Q: What is the starting design, and how does it sit on its target?

Target, a bacterial cellulose binding domain-containing protein: HMKIELKYKNGRTNVNTDTIYPMFTIVNKGNQKVKLSNIKIRYYYTKEGNASETFWCDYFTKGSSNVIGSFAKLNNDKNNANSYLEISFSDAAGEIGAGESVELSVGFAKNDWSQYNQKNDYSYSSSTTYFSWNKVTLYVSGKLVFGKEP

Starting nanobody: EVQLQASGGGFVQPGGSLRLSCAASGYDVNSKGMGWFRQAPGKEREFVSAIFVIPTDATYYADSVKGRFTISRDNSKNTVYLQMNSLRAEDTATYYCAPLLYGGFSTSESDYAYWGQGTQVTVSS

Here is the predicted structure of the unmutated complex.
Amino acid sequence: HMKIELKYKNGRTNVNTDTIYPMFTIVNKGNQKVKLSNIKIRYYYTKEGNASETFWCDYFTKGSSNVIGSFAKLNNDKNNANSYLEISFSDAAGEIGAGESVELSVGFAKNDWSQYNQKNDYSYSSSTTYFSWNKVTLYVSGKLVFGKEP
Amino acid sequence: EVQLQASGGGFVQPGGSLRLSCAASGYDVNSKGMGWFRQAPGKEREFVSAIFVIPTDATYYADSVKGRFTISRDNSKNTVYLQMNSLRAEDTATYYCAPLLYGGFSTSESDYAYWGQGTQVTVSS
């Protein structure tokens, strides 16, 4: 029985922004360890224009160098998203123990410095305090464990 | 504890030059980025220039100062500089430096924190 909660807060709340900056807490509410390398998190947004994007991690409890980001398009624009960031973790990140929480601060930007409009993005919230947010999704070994896809 | 000390202001004639310094403690000027803002009496604080580090090193200037001001850093002194050339009366303001709260690019005051005291620049005949 796996029970993982994903909490979110926004590090860049301005609707028009150069950088989208989602911050997460992953809470293992289950009774077993979970390997971080089996975890993926998705953040859903709308990308305007054709510029490539760069991901970075400013902080992760288990080491920021262990955090990997990749970008993907959704087949259809649904519920105010045409793209997602997928966050994954290297083997060196280790595990989240039963009852353990880990914190993650990441950002991404377009390489041409053009802005996003994040007002209606599926995963957008203006909250600057962590809360349980079901419009971001978490997977363990490919299975959706937390949140609702757009 | 993050503390920023802006210095180097003063009185200068139009066309003159000044170099402002922003010395940081408790914050590595190589970590996320640093910005200069200025506030004239009766006006809102406005963006002047920034040096960004994440995801890549970059410098950026407000249109009103582009070509006249140069931002730079000295990592060994943990200090950011603003070289101001060809100064004009409209450059008169209190100049503030502040670090970005998180990585990325921004010209928005709300994305910077730990505002210290500024340094006064007065451009007058």

A: Nothing here is measured: every structure and effect on binding is a model's prediction. Numbering is sequential along each chain, not by antibody convention.

In the binder's CDR2, Phe52 and Ala58 rest on target Trp113, Ile54 on target Trp56, and Pro55 on target Thr54. In CDR3, Tyr102 leans on target Tyr21, and Gly103 makes backbone hydrogen bonds to target Arg12 and Asp58. Binder Phe105 makes one to Arg12 too, while lying against target Asp18 and Trp113.

Each step makes swaps in the best binder so far, called the reference, and is compared with it.

Q: What is the impact of D28T/F52R/S106G on binding strength?

A: Predicted strength drops sharply, and the starting design stays the reference. Binder Asp28 in CDR1 has no steady contact, and Ser106 in CDR3 only grazes target Arg12. Replacing Phe52 trades a ring on target Trp113 for a charge, which may hurt, but the variant has no reliable pose to confirm it.

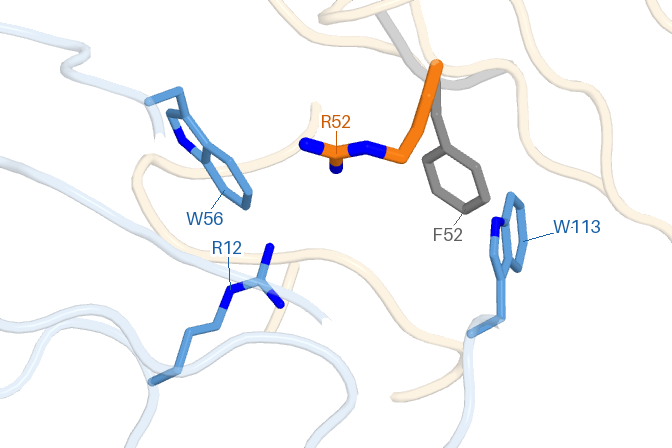
F52R overlaid on the earlier pose near target Arg12, Trp56 and Trp113, with the old side chain gray, the new one orange and target residues blue. The close-ups each come from a single predicted structure, whose polar contacts are dashed; the discussion ignores those that don't recur across predictions.

Q: Would the nanobody bind better or worse after D28T/F105R/D111E?

A: Better, by prediction, and this becomes the reference. Binder Arg105 keeps the backbone bond to target Arg12 and the packing on Trp113, and forms a salt bridge with Asp18, which phenylalanine could only touch. Also in CDR3, Glu111 reaches further than aspartate, turning a glancing contact with target Arg12 into a salt bridge. Binder Thr28 makes no steady contact.

The charge pairs plausibly outweigh two losses, binder Phe52's packing on Trp113 and Gly103's bond to Arg12, though no swap is isolated.

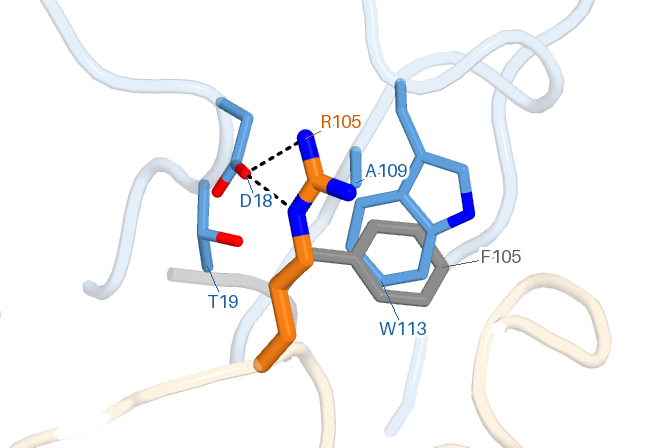
F105R beside target Asp18, Thr19, Ala109 and Trp113.

Q: Is L101E/G103L/R105N expected to enhance or reduce affinity?

A: It is expected to reduce it greatly, with no dependable pose. All three swaps lie in CDR3. Binder Leu101 brushes target Asp58 and Gly103 bonds to it, so a glutamate nearby might be repelled. Asparagine at 105 also lacks the charge to pair with target Asp18.

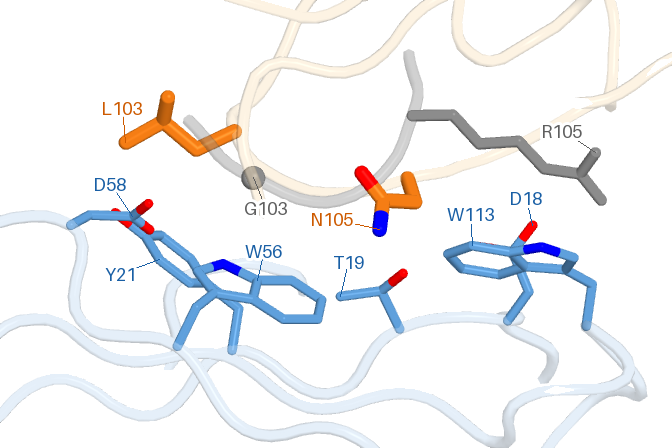
R105N and G103L near target Asp18, Tyr21, Trp56, Asp58 and Trp113.

Q: Does K32R/Y102V cost anything in binding?

A: Yes, much of the predicted binding is lost, and the placement is uncertain. In the reference, CDR1's Lys32 forms a salt bridge with target Asp58, while binder Tyr102 lies against target Tyr21 and Asp58. Arginine keeps the charge but changes its geometry, and valine may be too short to reach those partners.

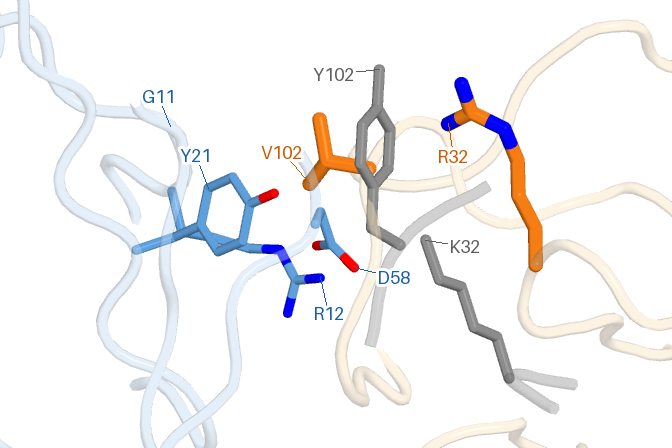
Y102V and K32R near target Gly11, Arg12, Tyr21 and Asp58.

Q: Does Y102R/G103E make a better or a worse binder?

A: A far worse one, in the model, which cannot settle on a pose. Binder position 102 loses the ring that lies on target Tyr21. Glutamate at 103 puts an acid where the backbone bonds to target Asp58, so like charges may be the trouble.

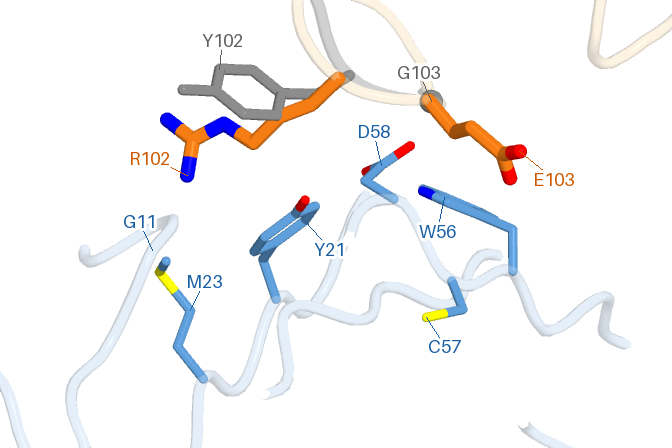
Y102R and G103E overlaid on the earlier pose near target Tyr21, Trp56 and Asp58.

Q: How does I54F/P55H/R105Y affect binding strength?

A: Computed strength falls steeply, and no clear binding mode emerges. In the reference, binder Ile54 touches target Trp56, and Pro55 nestles among target Thr54, Ala109, Asn111 and Trp113. Larger rings may not fit this snug CDR2 patch, and tyrosine at 105 cannot keep the salt bridge to target Asp18.

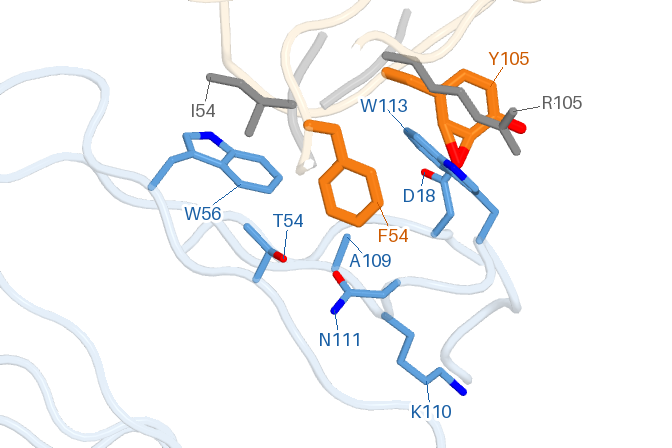
R105Y and I54F near target Asp18, Thr54, Trp56 and Trp113.

Q: Is binding better or worse after Y102F/R105I?

A: Much worse, the model suggests, with no trustworthy pose. Phenylalanine keeps the ring that meets target Tyr21 and drops only the hydroxyl. Isoleucine is the more drastic change, offering target Asp18 a hydrocarbon in place of a positive charge. It is the likelier cause, but the swaps are not separated.

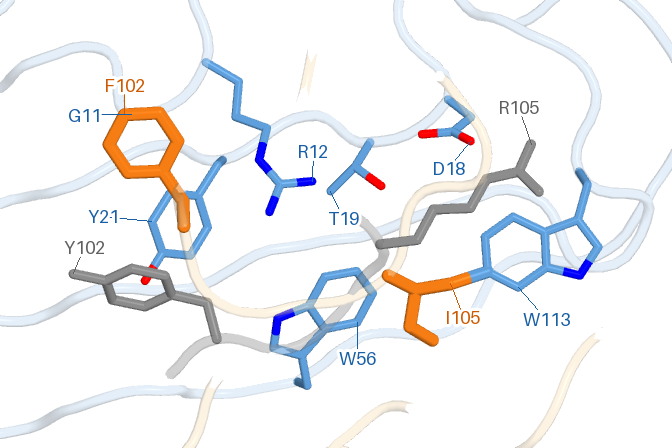
R105I and Y102F near target Arg12, Asp18, Tyr21 and Trp113.

Q: Should L101Y/G104L/R105Y raise or lower affinity?

A: It is expected to lower it substantially, and the docking is unresolved. CDR3's Gly104 skims target Thr19, Trp56 and Trp113, so leucine could crowd them. Tyrosine adds bulk at binder 101, near target Asp58, and removes the charge at 105.

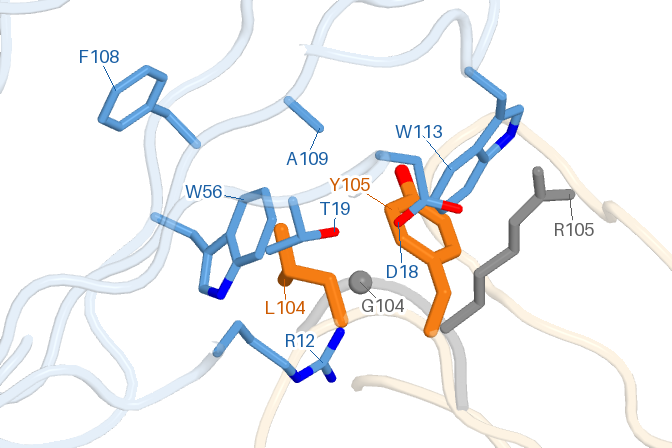
R105Y and G104L overlaid on the earlier pose near target Asp18, Thr19, Trp56 and Trp113.

Q: Is there a binding cost to T56W/R105Y/E111Y?

A: Yes, a large predicted one, although this variant has a pose to inspect. CDR2's Thr56 hydrogen-bonds to target Trp113, whereas tryptophan only packs there and on target Thr54 and Asn111. Binder Tyr105 keeps the backbone bond to Arg12 and touches Asp18 and Trp113, and binder Tyr111 rests on Arg12, but both salt bridges vanish.

Binder Lys32 also loses its bridge to target Asp58, and Pro55 leaves target Ala109 and Asn111 while gaining Trp56. The inference is that aromatic packing does not repay the lost polar pairings.

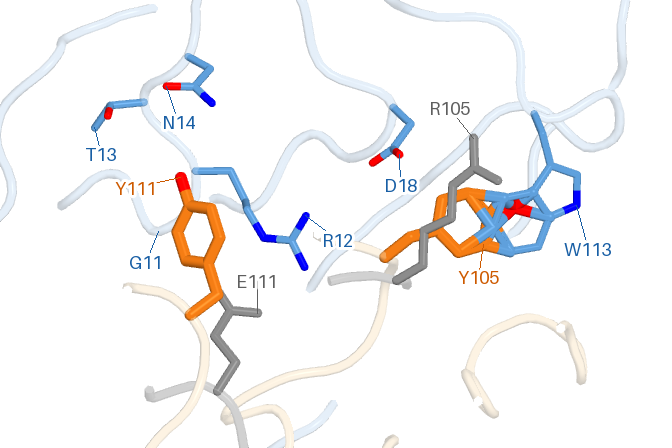
R105Y and E111Y near target Arg12, Asp18 and Trp113.

Q: Does K32Y/T56N/R105P leave a better or a worse binder?

A: A much worse one, as modelled, without a credible pose. The swaps remove the binder's charged partners for target Asp58 and Asp18 and alter the residue bonding to Trp113. Proline also lacks a backbone NH, which could disturb CDR3's bonding to target Arg12.

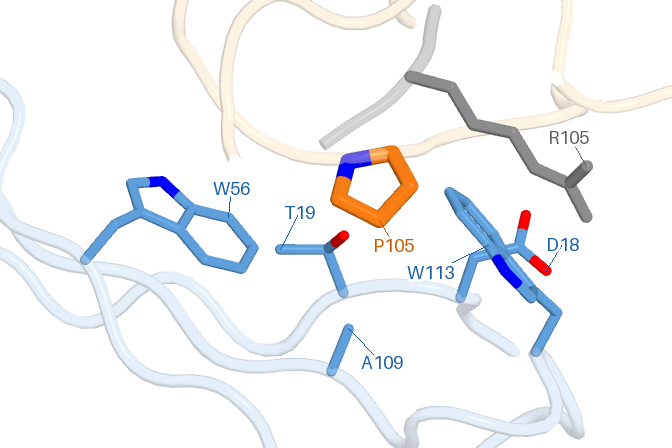
R105P near target Asp18, Thr19, Trp56 and Trp113.

Q: What does A58I/G104I/R105I do to binding strength?

A: Predicted strength decreases heavily, and the binder's position is unclear. Binder Ala58, Gly104 and Arg105 all border target Trp113. Branched isoleucines may overfill the space around that ring, while leaving target Asp18 without its partner.

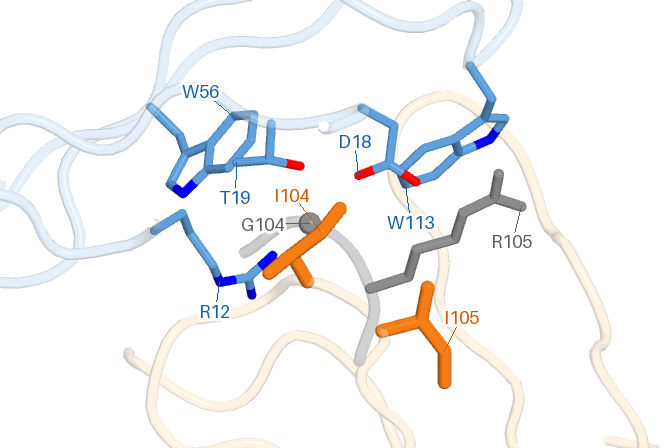
R105I and G104I overlaid on the earlier pose near target Asp18, Trp56 and Trp113.

Q: Would P55V/A58Y/R105N bind better or worse?

A: Far worse, by prediction, with no firm placement. Valine gives up the proline ring that fits against target Thr54 and Trp113 and probably shapes CDR2. Tyrosine is much larger than the alanine touching Trp113, and asparagine again forfeits the salt bridge to target Asp18.

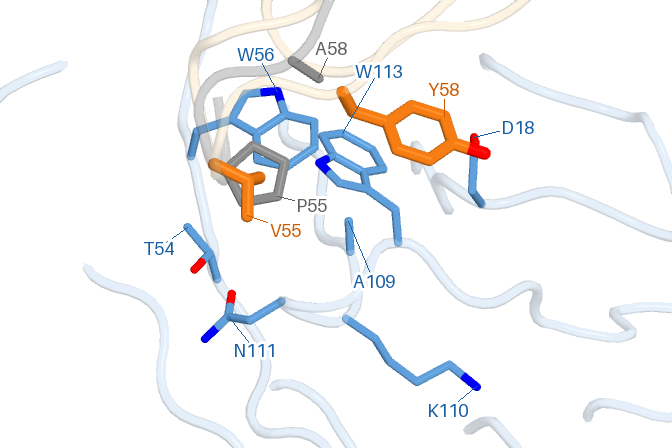
P55V and A58Y near target Thr54, Trp56, Asn111 and Trp113.

Q: Is T56I/Y102Q likely to enhance or reduce affinity?

A: A strong reduction is expected, and the pose is in doubt even with binder Arg105 intact. Isoleucine lacks threonine's hydroxyl, which may cost the hydrogen bond to target Trp113. Glutamine may cover target Tyr21 and Asp58 less well than tyrosine does.

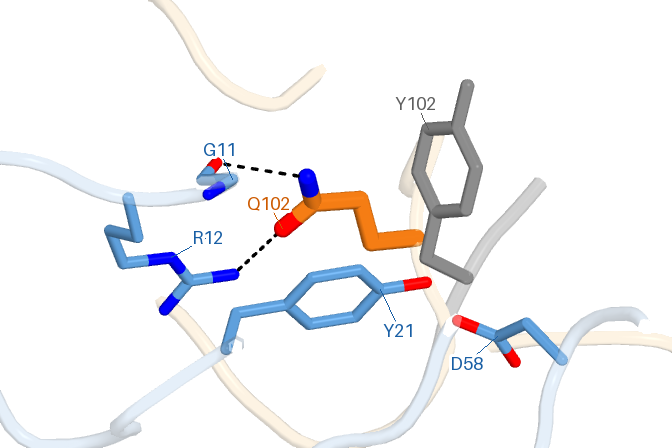
Y102Q near target Gly11, Arg12, Tyr21 and Asp58.

Q: Does T56P/A58G/R105F sacrifice any binding?

A: Yes, the computed loss is severe, and no convincing pose remains. Phenylalanine at binder 105 is compatible with a pose in the starting design, though it cannot form a salt bridge with target Asp18. Here CDR2 also loses the threonine that bonds to target Trp113 and the methyl group that touches it, which may compound the damage.

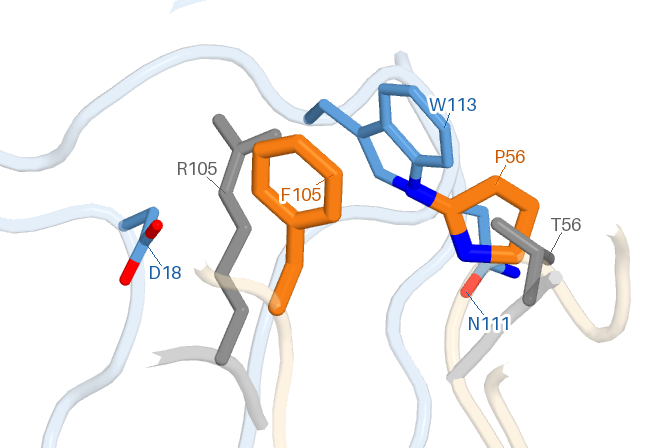
R105F and T56P near target Asp18, Asn111 and Trp113.

Q: Is the binder better or worse with D57P/L100K?

A: It is predicted to be better, and becomes the reference. Neither position 57 in CDR2 nor 100 in CDR3 touches the target steadily, before or after, so contacts do not explain the gain. Proline might stiffen its loop, but that is conjecture.

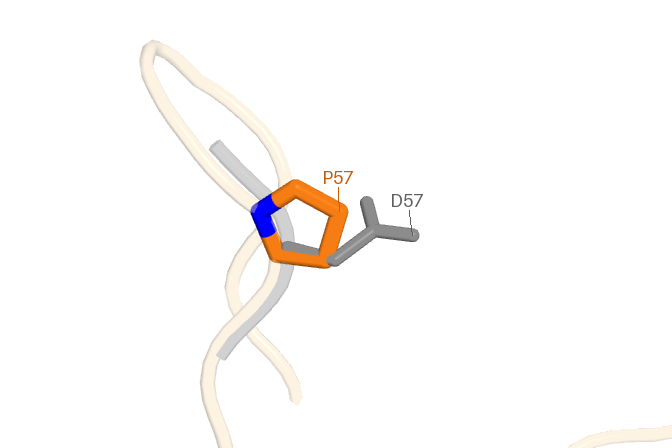
D57P, with no target residue close enough to be drawn.

Q: What is the impact of I54K/Y102K/G103Y on binding strength?

A: Predicted strength increases, and these swaps are kept. Binder Lys54 packs on target Trp56 as isoleucine does, presumably through its hydrocarbon stem. Binder Lys102 retains the packing on target Tyr21 and Asp58 and adds a hydrogen bond to the backbone of target Gly11. Binder Tyr103 keeps the backbone bond to Asp58, adds one to Tyr21 and lies against Trp56, so this position has room for more than glycine.

Elsewhere in the binder, Phe52 regains target Trp113 and Pro55 picks up target Lys110, while Lys32 loses its salt bridge to Asp58. The credit belongs to the three swaps jointly.

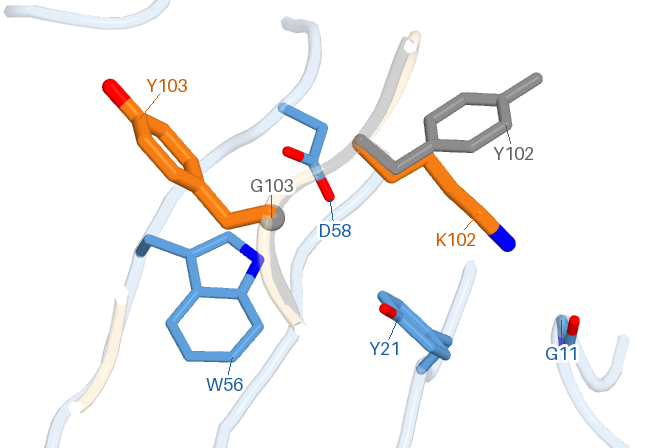
Y102K and G103Y near target Gly11, Tyr21, Trp56 and Asp58.

Q: Which design is best overall?

A: The one carrying D28T/I54K/D57P/L100K/Y102K/G103Y/F105R/D111E. It is predicted to bind far better than the start, with a confidently modelled interface.

Final nanobody: EVQLQASGGGFVQPGGSLRLSCAASGYTVNSKGMGWFRQAPGKEREFVSAIFVKPTPATYYADSVKGRFTISRDNSKNTVYLQMNSLRAEDTATYYCAPKLKYGRSTSESEYAYWGQGTQVTVSS

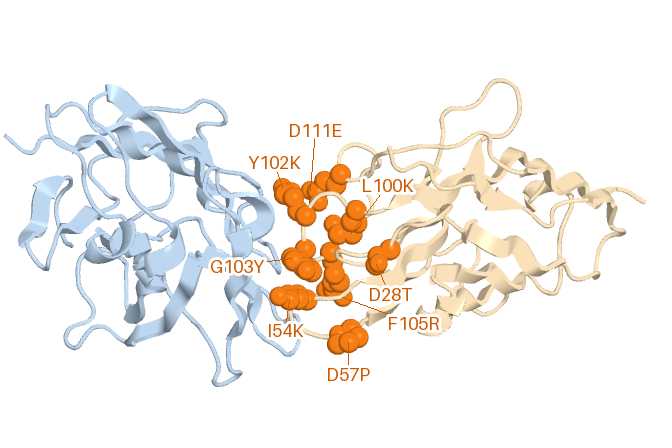
The whole final complex, with the target pale blue, the binder pale orange and side chains that differ from the start as orange spheres.

Q: What does this target want from a binder?

A: The predictions favor complementary charges at its loop residues: arginine at binder 105 for target Asp18, and glutamate at binder 111 for target Arg12.

Around target Trp113, they favor Phe52 alongside compact CDR2 residues: Pro55 for broad packing, Thr56 for hydrogen bonds and Ala58 for a close fit. Around target Tyr21, Trp56 and Asp58, they favor long lysines at binder 54 and 102 together with tyrosine at 103. Binder Lys32 supports this patch by bonding to the backbone of Asp58.

They disfavor uncharged replacements at binder 105 and 111, acids near target Asp58, and added bulk at binder 55, 56, 58 or 104. Since all these swaps come in groups, often without a reliable pose, the warnings are firmer for the combinations than for any single residue.